# Substitutions in a nanobody modelled against SecB

The starting design is a nanobody directed at the preprotein translocase subunit SecB from Planococcaceae.

Target sequence: MKDPVIKFKGYSIQQMIYQKVDSKEGSPSSKLNLSCGISEDMKFGKIIITVEFINSEVQILLTVEGLFDVKGVESKESIEEFLTVNGTAIVYPYVRSIMSMVSSLDSNNAIILPTINTTNFID

Starting nanobody: QVQLQESGGGLEQPGGSLRLSCATSGVTLPIIALGWYRQAPGKQRELVATFVGDDLIYYADFVEGRFTISRDNAKNTVYLQMNGLRPEDTAVYYCHAGLRDPETGEAYNYWGQGTQVTVSS

The two are predicted to dock like this:
């Protein structure tokens, strides 16, 4: 049996802003930002995901924090890397669901986040 | 038992290409990350490219558009197409899988044995 490296404890919405905009230049755009943190004793970790979505009708900013217990005995660098990769994989579906739900409550114009590629999760 | 088996490494000239394959077997938990790391002699292991869940792909900055990750779920296999190879790409390339137990919330790392990629200088 393999030992676990992290354990997901849950997520919370840190910020959610939904604003109507009046823009005639309606190409949708989105931005994704990730950050992570590990406590000094290396027992706890977090992932913060911020999504900004803008189209001709709305601007949405959503920040979600995922919390984790750190279970492994690996180096700090390895844990940060694993937390960023696996932690994002665990939390991002909730971010996507929240965005879908919020947009569908306002109108028939549901907003669905696209699949996105980023070159840097970790700085 | 989870197994990751890499293949496709070898010796290439600068500017050449290699295609790495990693077959996964024995997986009983959802895979949440599947990709490639590398380790050159005397250096720390570093992430090269990985699927992050179903929706995201990450590439390290040093990839600079030269490598492409892909997967074939029917074959339980992930690939790394490596083009424009440089001497600094010389390393052992490891397949990595992150698995999650949705009932406990625990996540696990699994590693292959590695495949050597050597780019002549």
């Amino acid at each position: 049996m393999k030992d676990p490296v992290i354990k997901f404890k849950g997520y919370s919405i840190q910020q959610m802003i939904y604003q109507k905009v009046d823009s005639k230049e309606g190409s949708p755009s989105s931005k994704l930002n990730l950050s992570c943190g590990i406590s000094e004793d290396m027992k706890f970790g977090k992932i913060i995901i911020t999504v900004e979505f803008i189209n001709s009708e709305v601007q949405i900013l959503l920040t979600v924090e995922g919390l984790f217990d750190v279970k492994g005995v690996e180096s700090k660098e390895s844990i940060e890397e694993f937390l960023t990769v696996n932690g994002t994989a665990i939390v991002y579906p909730y971010v996507r669901s929240i965005m879908s739900m919020v947009s569908s409550l306002d109108s028939n114009n549901a907003i669905i986040l696209p699949t996105i590629n980023t070159t840097n999760f970790i700085d | 038992q989870v197994q990751l088996q890499e293949s496709g490494g070898g010796l290439e000239q600068p500017g050449g290409s290699l295609r790495l394959s990693c077959a996964t077997s024995g997986v009983t938990l959802p895979i949440i990350a599947l990709g490639w790391y590398r380790q050159a002699p005397g250096k720390q292991r570093e992430l090269v490219a990985t699927f992050v869940g179903d929706d995201l792909i990450y590439y390290a900055d040093f990839v600079e558009g030269r490598f492409t990750i892909s997967r074939d779920n029917a074959k339980n296999t992930v690939y790394l197409q490596m083009n424009g190879l440089r001497p600094e790409d010389t390393a052992v390339y490891y397949c990595h899988a992150g698995l999650r137990d949705p009932e406990t919330g625990e996540a696990y790392n699994y590693w292959g044995q590695g495949t050597q990629v050597t780019v002549s200088s």

Numbering runs sequentially along each chain, not by an antibody scheme. The nanobody's CDR1 and CDR2 loops lie against a helical stretch of the target from Val85 to Arg96, with CDR2 also reaching its C-terminal segment. CDR3 makes backbone hydrogen bonds to the target strand bearing Val5, Ile6 and Phe8, and the framework meets target Glu81. All structures and binding effects here are computed predictions, not measurements.

Each round modifies the incumbent, the best design so far.

## Round 1: arginine 100 to proline, tyrosine 110 to isoleucine

Grafting both substitutions onto the starting design loosens its predicted grip. Binder Arg100 rests on target Ile90 and binder Tyr110 on target Lys2, but neither replacement keeps a steady contact. CDR3 also loses backbone hydrogen bonds to target Val5 and Phe8, although binder Trp111 gains a bond to target Asp3. Proline may distort the loop, but the two substitutions cannot be judged separately.

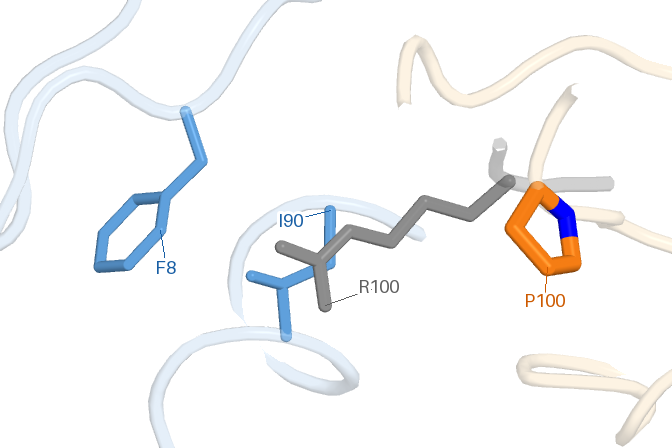
Arginine 100 to proline, with the old side chain gray, the new one orange, and target Phe8 and Ile90 blue. Each close-up shows one of several predicted models, with close polar atoms joined by dashes; the description keeps to bonds found in a majority of the models.

## Round 2: alanine 107 to glycine

For the glycine variant, computed binding shows a loss relative to the incumbent. The backbone bonds to target Val5 and Ile6 survive, but packing against Ile6 disappears. Alanine's methyl group probably supplies a useful nonpolar contact beside the paired backbones.

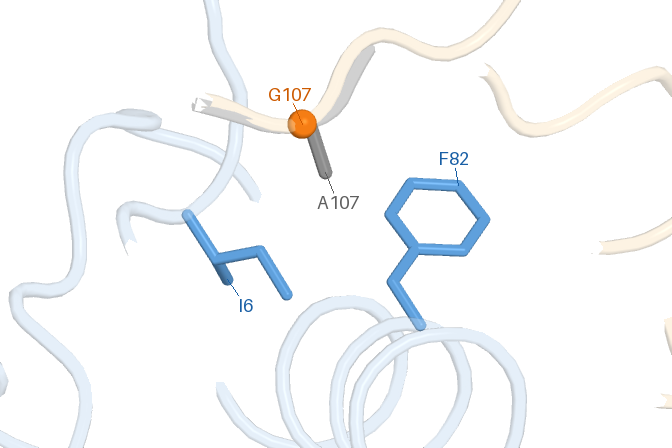
Alanine 107 to glycine, with target Ile6 and Phe82.

## Round 3: tyrosine 58 to phenylalanine, arginine 100 to lysine

With this pair, predicted binding moves upward, and both substitutions enter the incumbent. Binder Tyr58 lies against target Thr119, Asn120 and Phe121, whereas phenylalanine settles among target Leu34, Thr84, Val85 and Thr88. Losing the hydroxyl plausibly lets the ring occupy this largely nonpolar site. Lysine keeps arginine's contact with target Ile90. The visible change is at position 58, but neither substitution is tested alone.

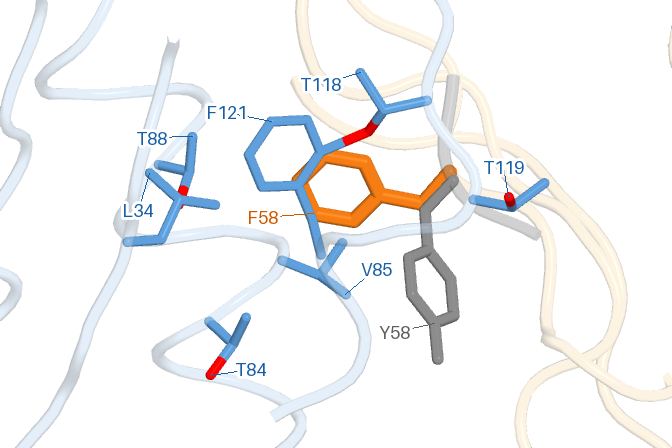
Tyrosine 58 to phenylalanine, with target Leu34, Thr84, Val85, Thr88, Thr119 and Phe121.

## Round 4: tyrosine 108 to tryptophan

Placing tryptophan here leaves the modelled grip about the same, and the incumbent stays. Both rings lie along target Lys2, Asp3 and Pro4. Tryptophan adds a hydrogen bond to the Lys2 backbone, while binder Asn109 loses contact with target Val5, so the changes may offset each other.

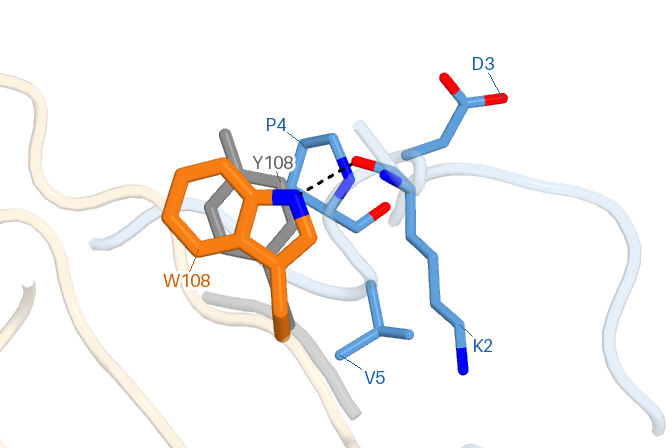
Tyrosine 108 to tryptophan, beside target Lys2 through Val5.

## Round 5: tyrosine 59 to phenylalanine

The phenylalanine variant is on a par with the incumbent in predicted binding and is not kept. Neither ring touches the target steadily, which suggests that the hydroxyl has little role at the interface.

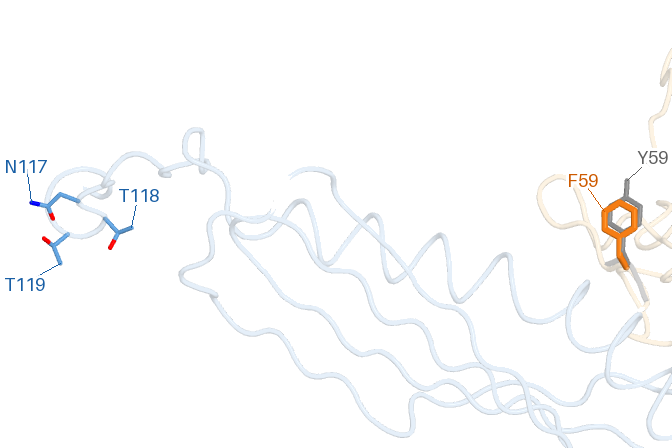
Tyrosine 59 to phenylalanine, with target Asn117, Thr118 and Thr119.

## Round 6: tyrosine 59 to tryptophan

With tryptophan, computed binding shows no clear movement, and tyrosine remains. The larger ring also finds no lasting partner. Binder Val52 loses contact with target Val85, and binder Asn109 a backbone hydrogen bond to target Lys2, apparently at little cost.

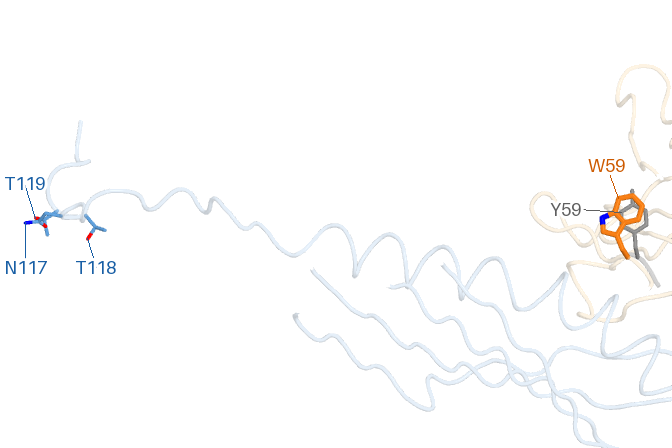
Tyrosine 59 to tryptophan, with target Asn117, Thr118 and Thr119.

## Round 7: phenylalanine 58 to leucine

Introducing leucine weakens the predicted hold on the target. It still reaches target Leu34 but gives up Thr84, Val85 and Thr88, and binder Val52 also parts from target Val85. Both side chains are hydrophobic, so the likely difference is size and shape: the ring spans the space between strand and helix, and leucine falls short.

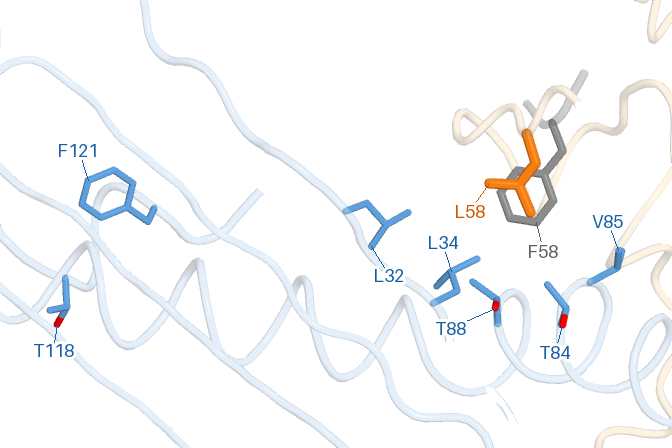
Phenylalanine 58 to leucine, with target residues including Leu34, Thr84, Val85 and Thr88.

## Round 8: valine 52 to leucine

Modelled binding for this variant falls below the incumbent's. Leucine touches target Val85, Thr88 and Ala89, just as valine does. However, binder Thr50 loses target Val85, and binder Phe58 loses target Leu34 and Thr88. The longer side chain seems to prop its neighbours away from the surface, a reason always to look beyond the substituted residue.

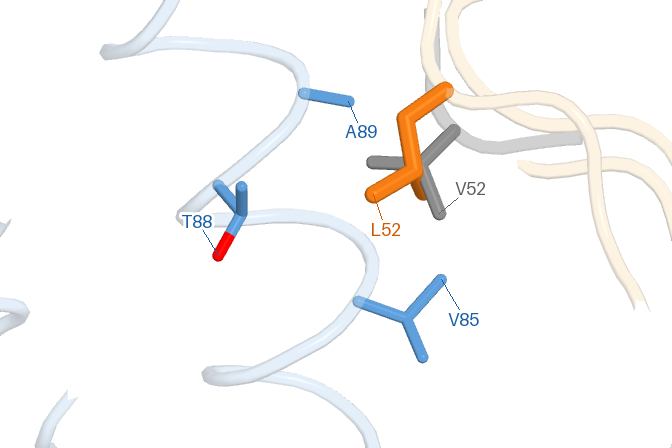
Valine 52 to leucine, with target Val85, Thr88 and Ala89.

## Round 9: alanine 107 to valine

Predicted binding stays level with valine, so alanine is retained. Valine still packs against target Ile6 and adds Asn86, but loses the backbone bond to Val5. Neighbouring binder residues also shed contacts with target Lys2 and Val5. The extra bulk appears to trade some interactions for others.

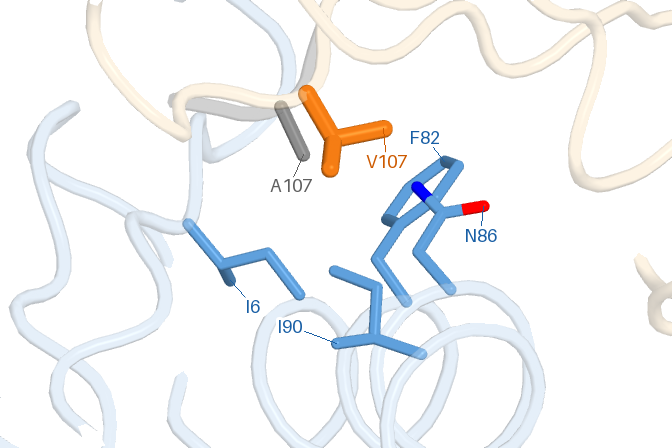
Alanine 107 to valine, with target Ile6, Phe82, Asn86 and Ile90.

## Round 10: glycine 98 to serine

Grafting serine onto the incumbent leaves its expected grip essentially unchanged, and glycine stays. Glycine only grazes target Asn86, whereas serine hydrogen-bonds to it. Salt bridges appear from binder Arg45 to target Asp3 and from binder Glu106 to target Lys71. Meanwhile, binder Ala107 loses its bond to target Val5 and its packing against Ile6, which may cancel the polar gains.

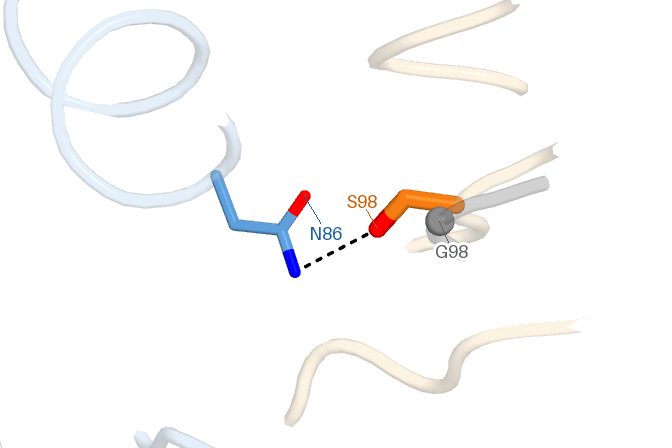
Glycine 98 to serine, with target Asn86.

## Round 11: glycine 105 to asparagine

For the asparagine variant, the computed result is a gain in binding, making it the new incumbent. The backbone hydrogen bond with target Phe8 persists, and asparagine now also packs against that residue. The benefit probably comes from adding contact surface while preserving the backbone pairing.

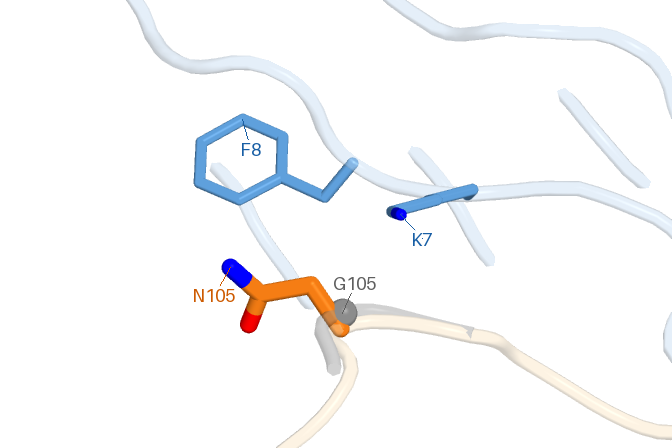
Glycine 105 to asparagine, with target Lys7 and Phe8.

## Round 12: leucine 56 to asparagine

This substitution sends predicted binding downward. Leucine touches both Leu32 and Tyr92 of the target, while asparagine keeps only Tyr92. The two side chains are similar in size, so the polar amide is probably a poor match for this hydrophobic patch.

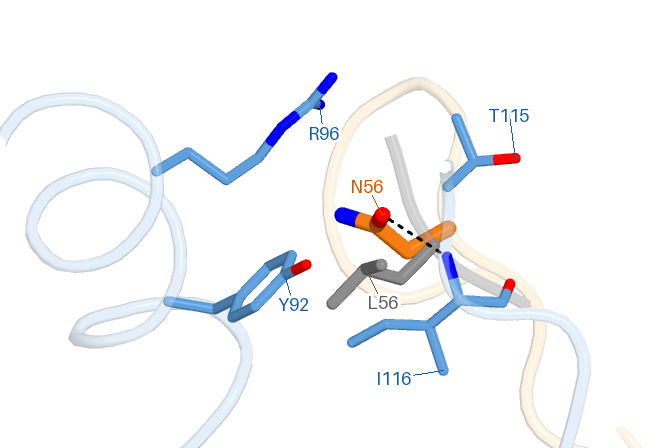
Leucine 56 to asparagine, with the old binder laid onto the new pose and target Tyr92, Arg96, Thr115 and Ile116 drawn.

## Round 13: asparagine 109 to glycine

Putting glycine here tightens the modelled grip, and the substitution is carried forward. Asparagine lies against target Phe82 and hydrogen-bonds to Asn86, whereas glycine merely brushes target Asp3 and Phe82. These contacts do not explain the gain. Relief of crowding or backbone strain is one possibility.

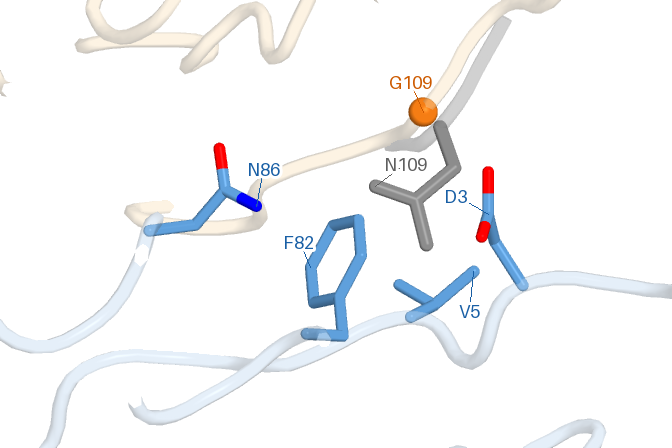
Asparagine 109 to glycine, with target Asp3, Val5, Phe82 and Asn86.

## Round 14: glycine 109 to serine

The serine variant roughly matches the incumbent in predicted binding and does not replace it. In place of glycine's glancing contacts, serine packs against target Phe82 and makes a backbone hydrogen bond to target Lys2. Small size may matter more here than any particular contact.

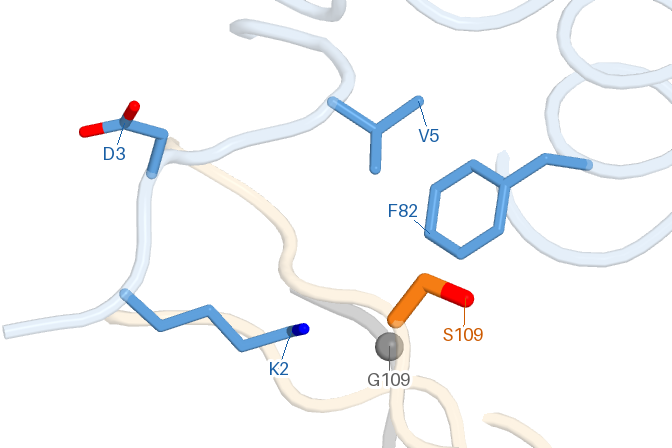
Glycine 109 to serine, with target Lys2, Asp3, Val5 and Phe82.

## Round 15: leucine 56 to glutamate

With glutamate, computed binding declines. Like asparagine, it keeps target Tyr92 and loses Leu32, and a new contact between binder Trp111 and target Met1 does not make up the difference. Both polar replacements thus point to a preference for a hydrophobic side chain.

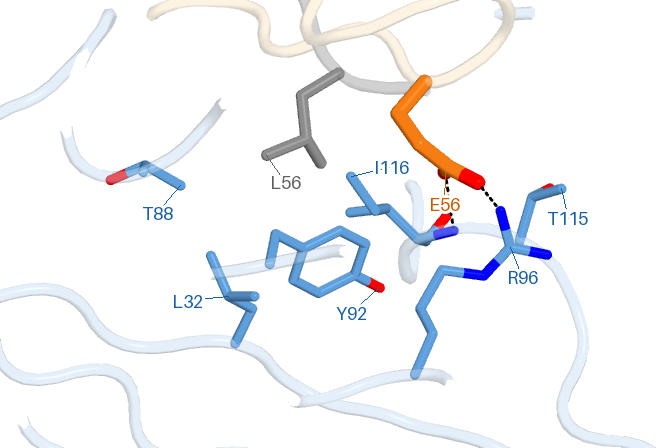
Leucine 56 to glutamate, with target residues including Leu32, Thr88, Tyr92 and Arg96.

## Round 16: glycine 98 to aspartate, tyrosine 110 to proline

Adding this pair to the incumbent greatly loosens its predicted grip. Where glycine hardly reaches target Asn86, aspartate hydrogen-bonds to it and packs against target Phe82, which binder His96 no longer touches. Proline loses tyrosine's faint contact with target Asp3. Partial burial of a charge, a constrained backbone, or both could be responsible, and this round cannot distinguish them.

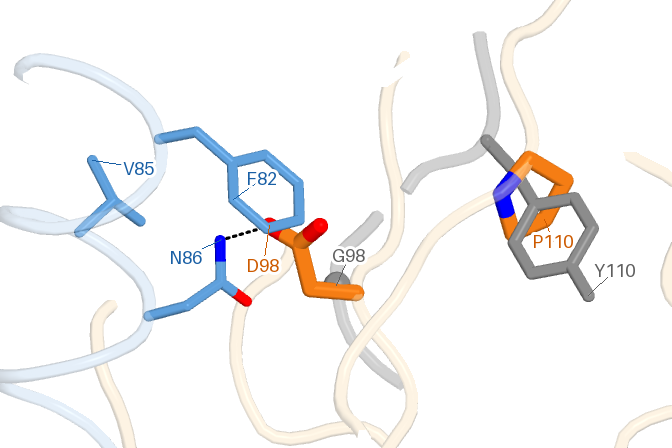
Glycine 98 to aspartate and tyrosine 110 to proline, with target Phe82, Val85 and Asn86.

## The resulting design

The best design is the incumbent from round 13. It carries tyrosine 58 to phenylalanine, arginine 100 to lysine, glycine 105 to asparagine and asparagine 109 to glycine. Its predicted binding is far better than the starting design's, and its interface is modelled with confidence.

Final nanobody: QVQLQESGGGLEQPGGSLRLSCATSGVTLPIIALGWYRQAPGKQRELVATFVGDDLIFYADFVEGRFTISRDNAKNTVYLQMNGLRPEDTAVYYCHAGLKDPETNEAYGYWGQGTQVTVSS

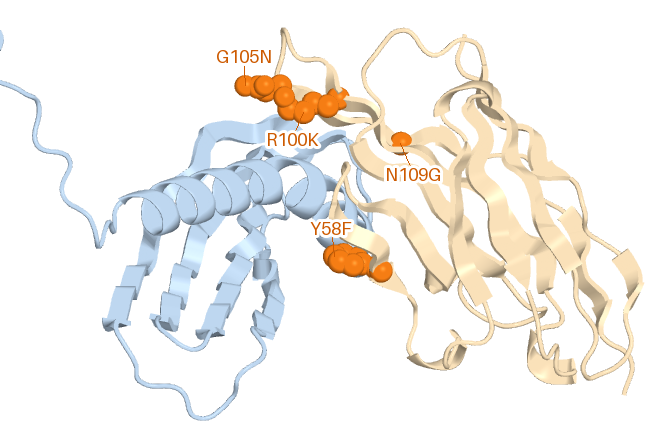
The final complex, with the target pale blue, the binder pale orange, and side chains that differ from the start as orange spheres.

## What this target wants from a binder

In CDR2, the predictions favor well-fitted hydrophobic side chains: phenylalanine at binder position 58 against target Leu34 and Thr88, leucine at 56 against target Leu32 and Tyr92, and a compact valine at 52 on the helix. Binder Ile32 and Lys100 also meet that helix, and binder Asp55 forms a salt bridge with target Arg96, though their individual contributions are untested.

In CDR3, the predictions favor preserving the backbone bonds to target Ile6 and Phe8, supported by modest side chains: alanine or valine at binder position 107 and asparagine at 105. Glycine or serine suits position 109, while the aromatic exchanges at 59 and 108 offer no clear advantage.

The models disfavor polar residues at binder position 56, leucine at 52 or 58, and glycine at 107. Proline in CDR3 and aspartate at 98 also call for caution, although that evidence comes only from paired substitutions.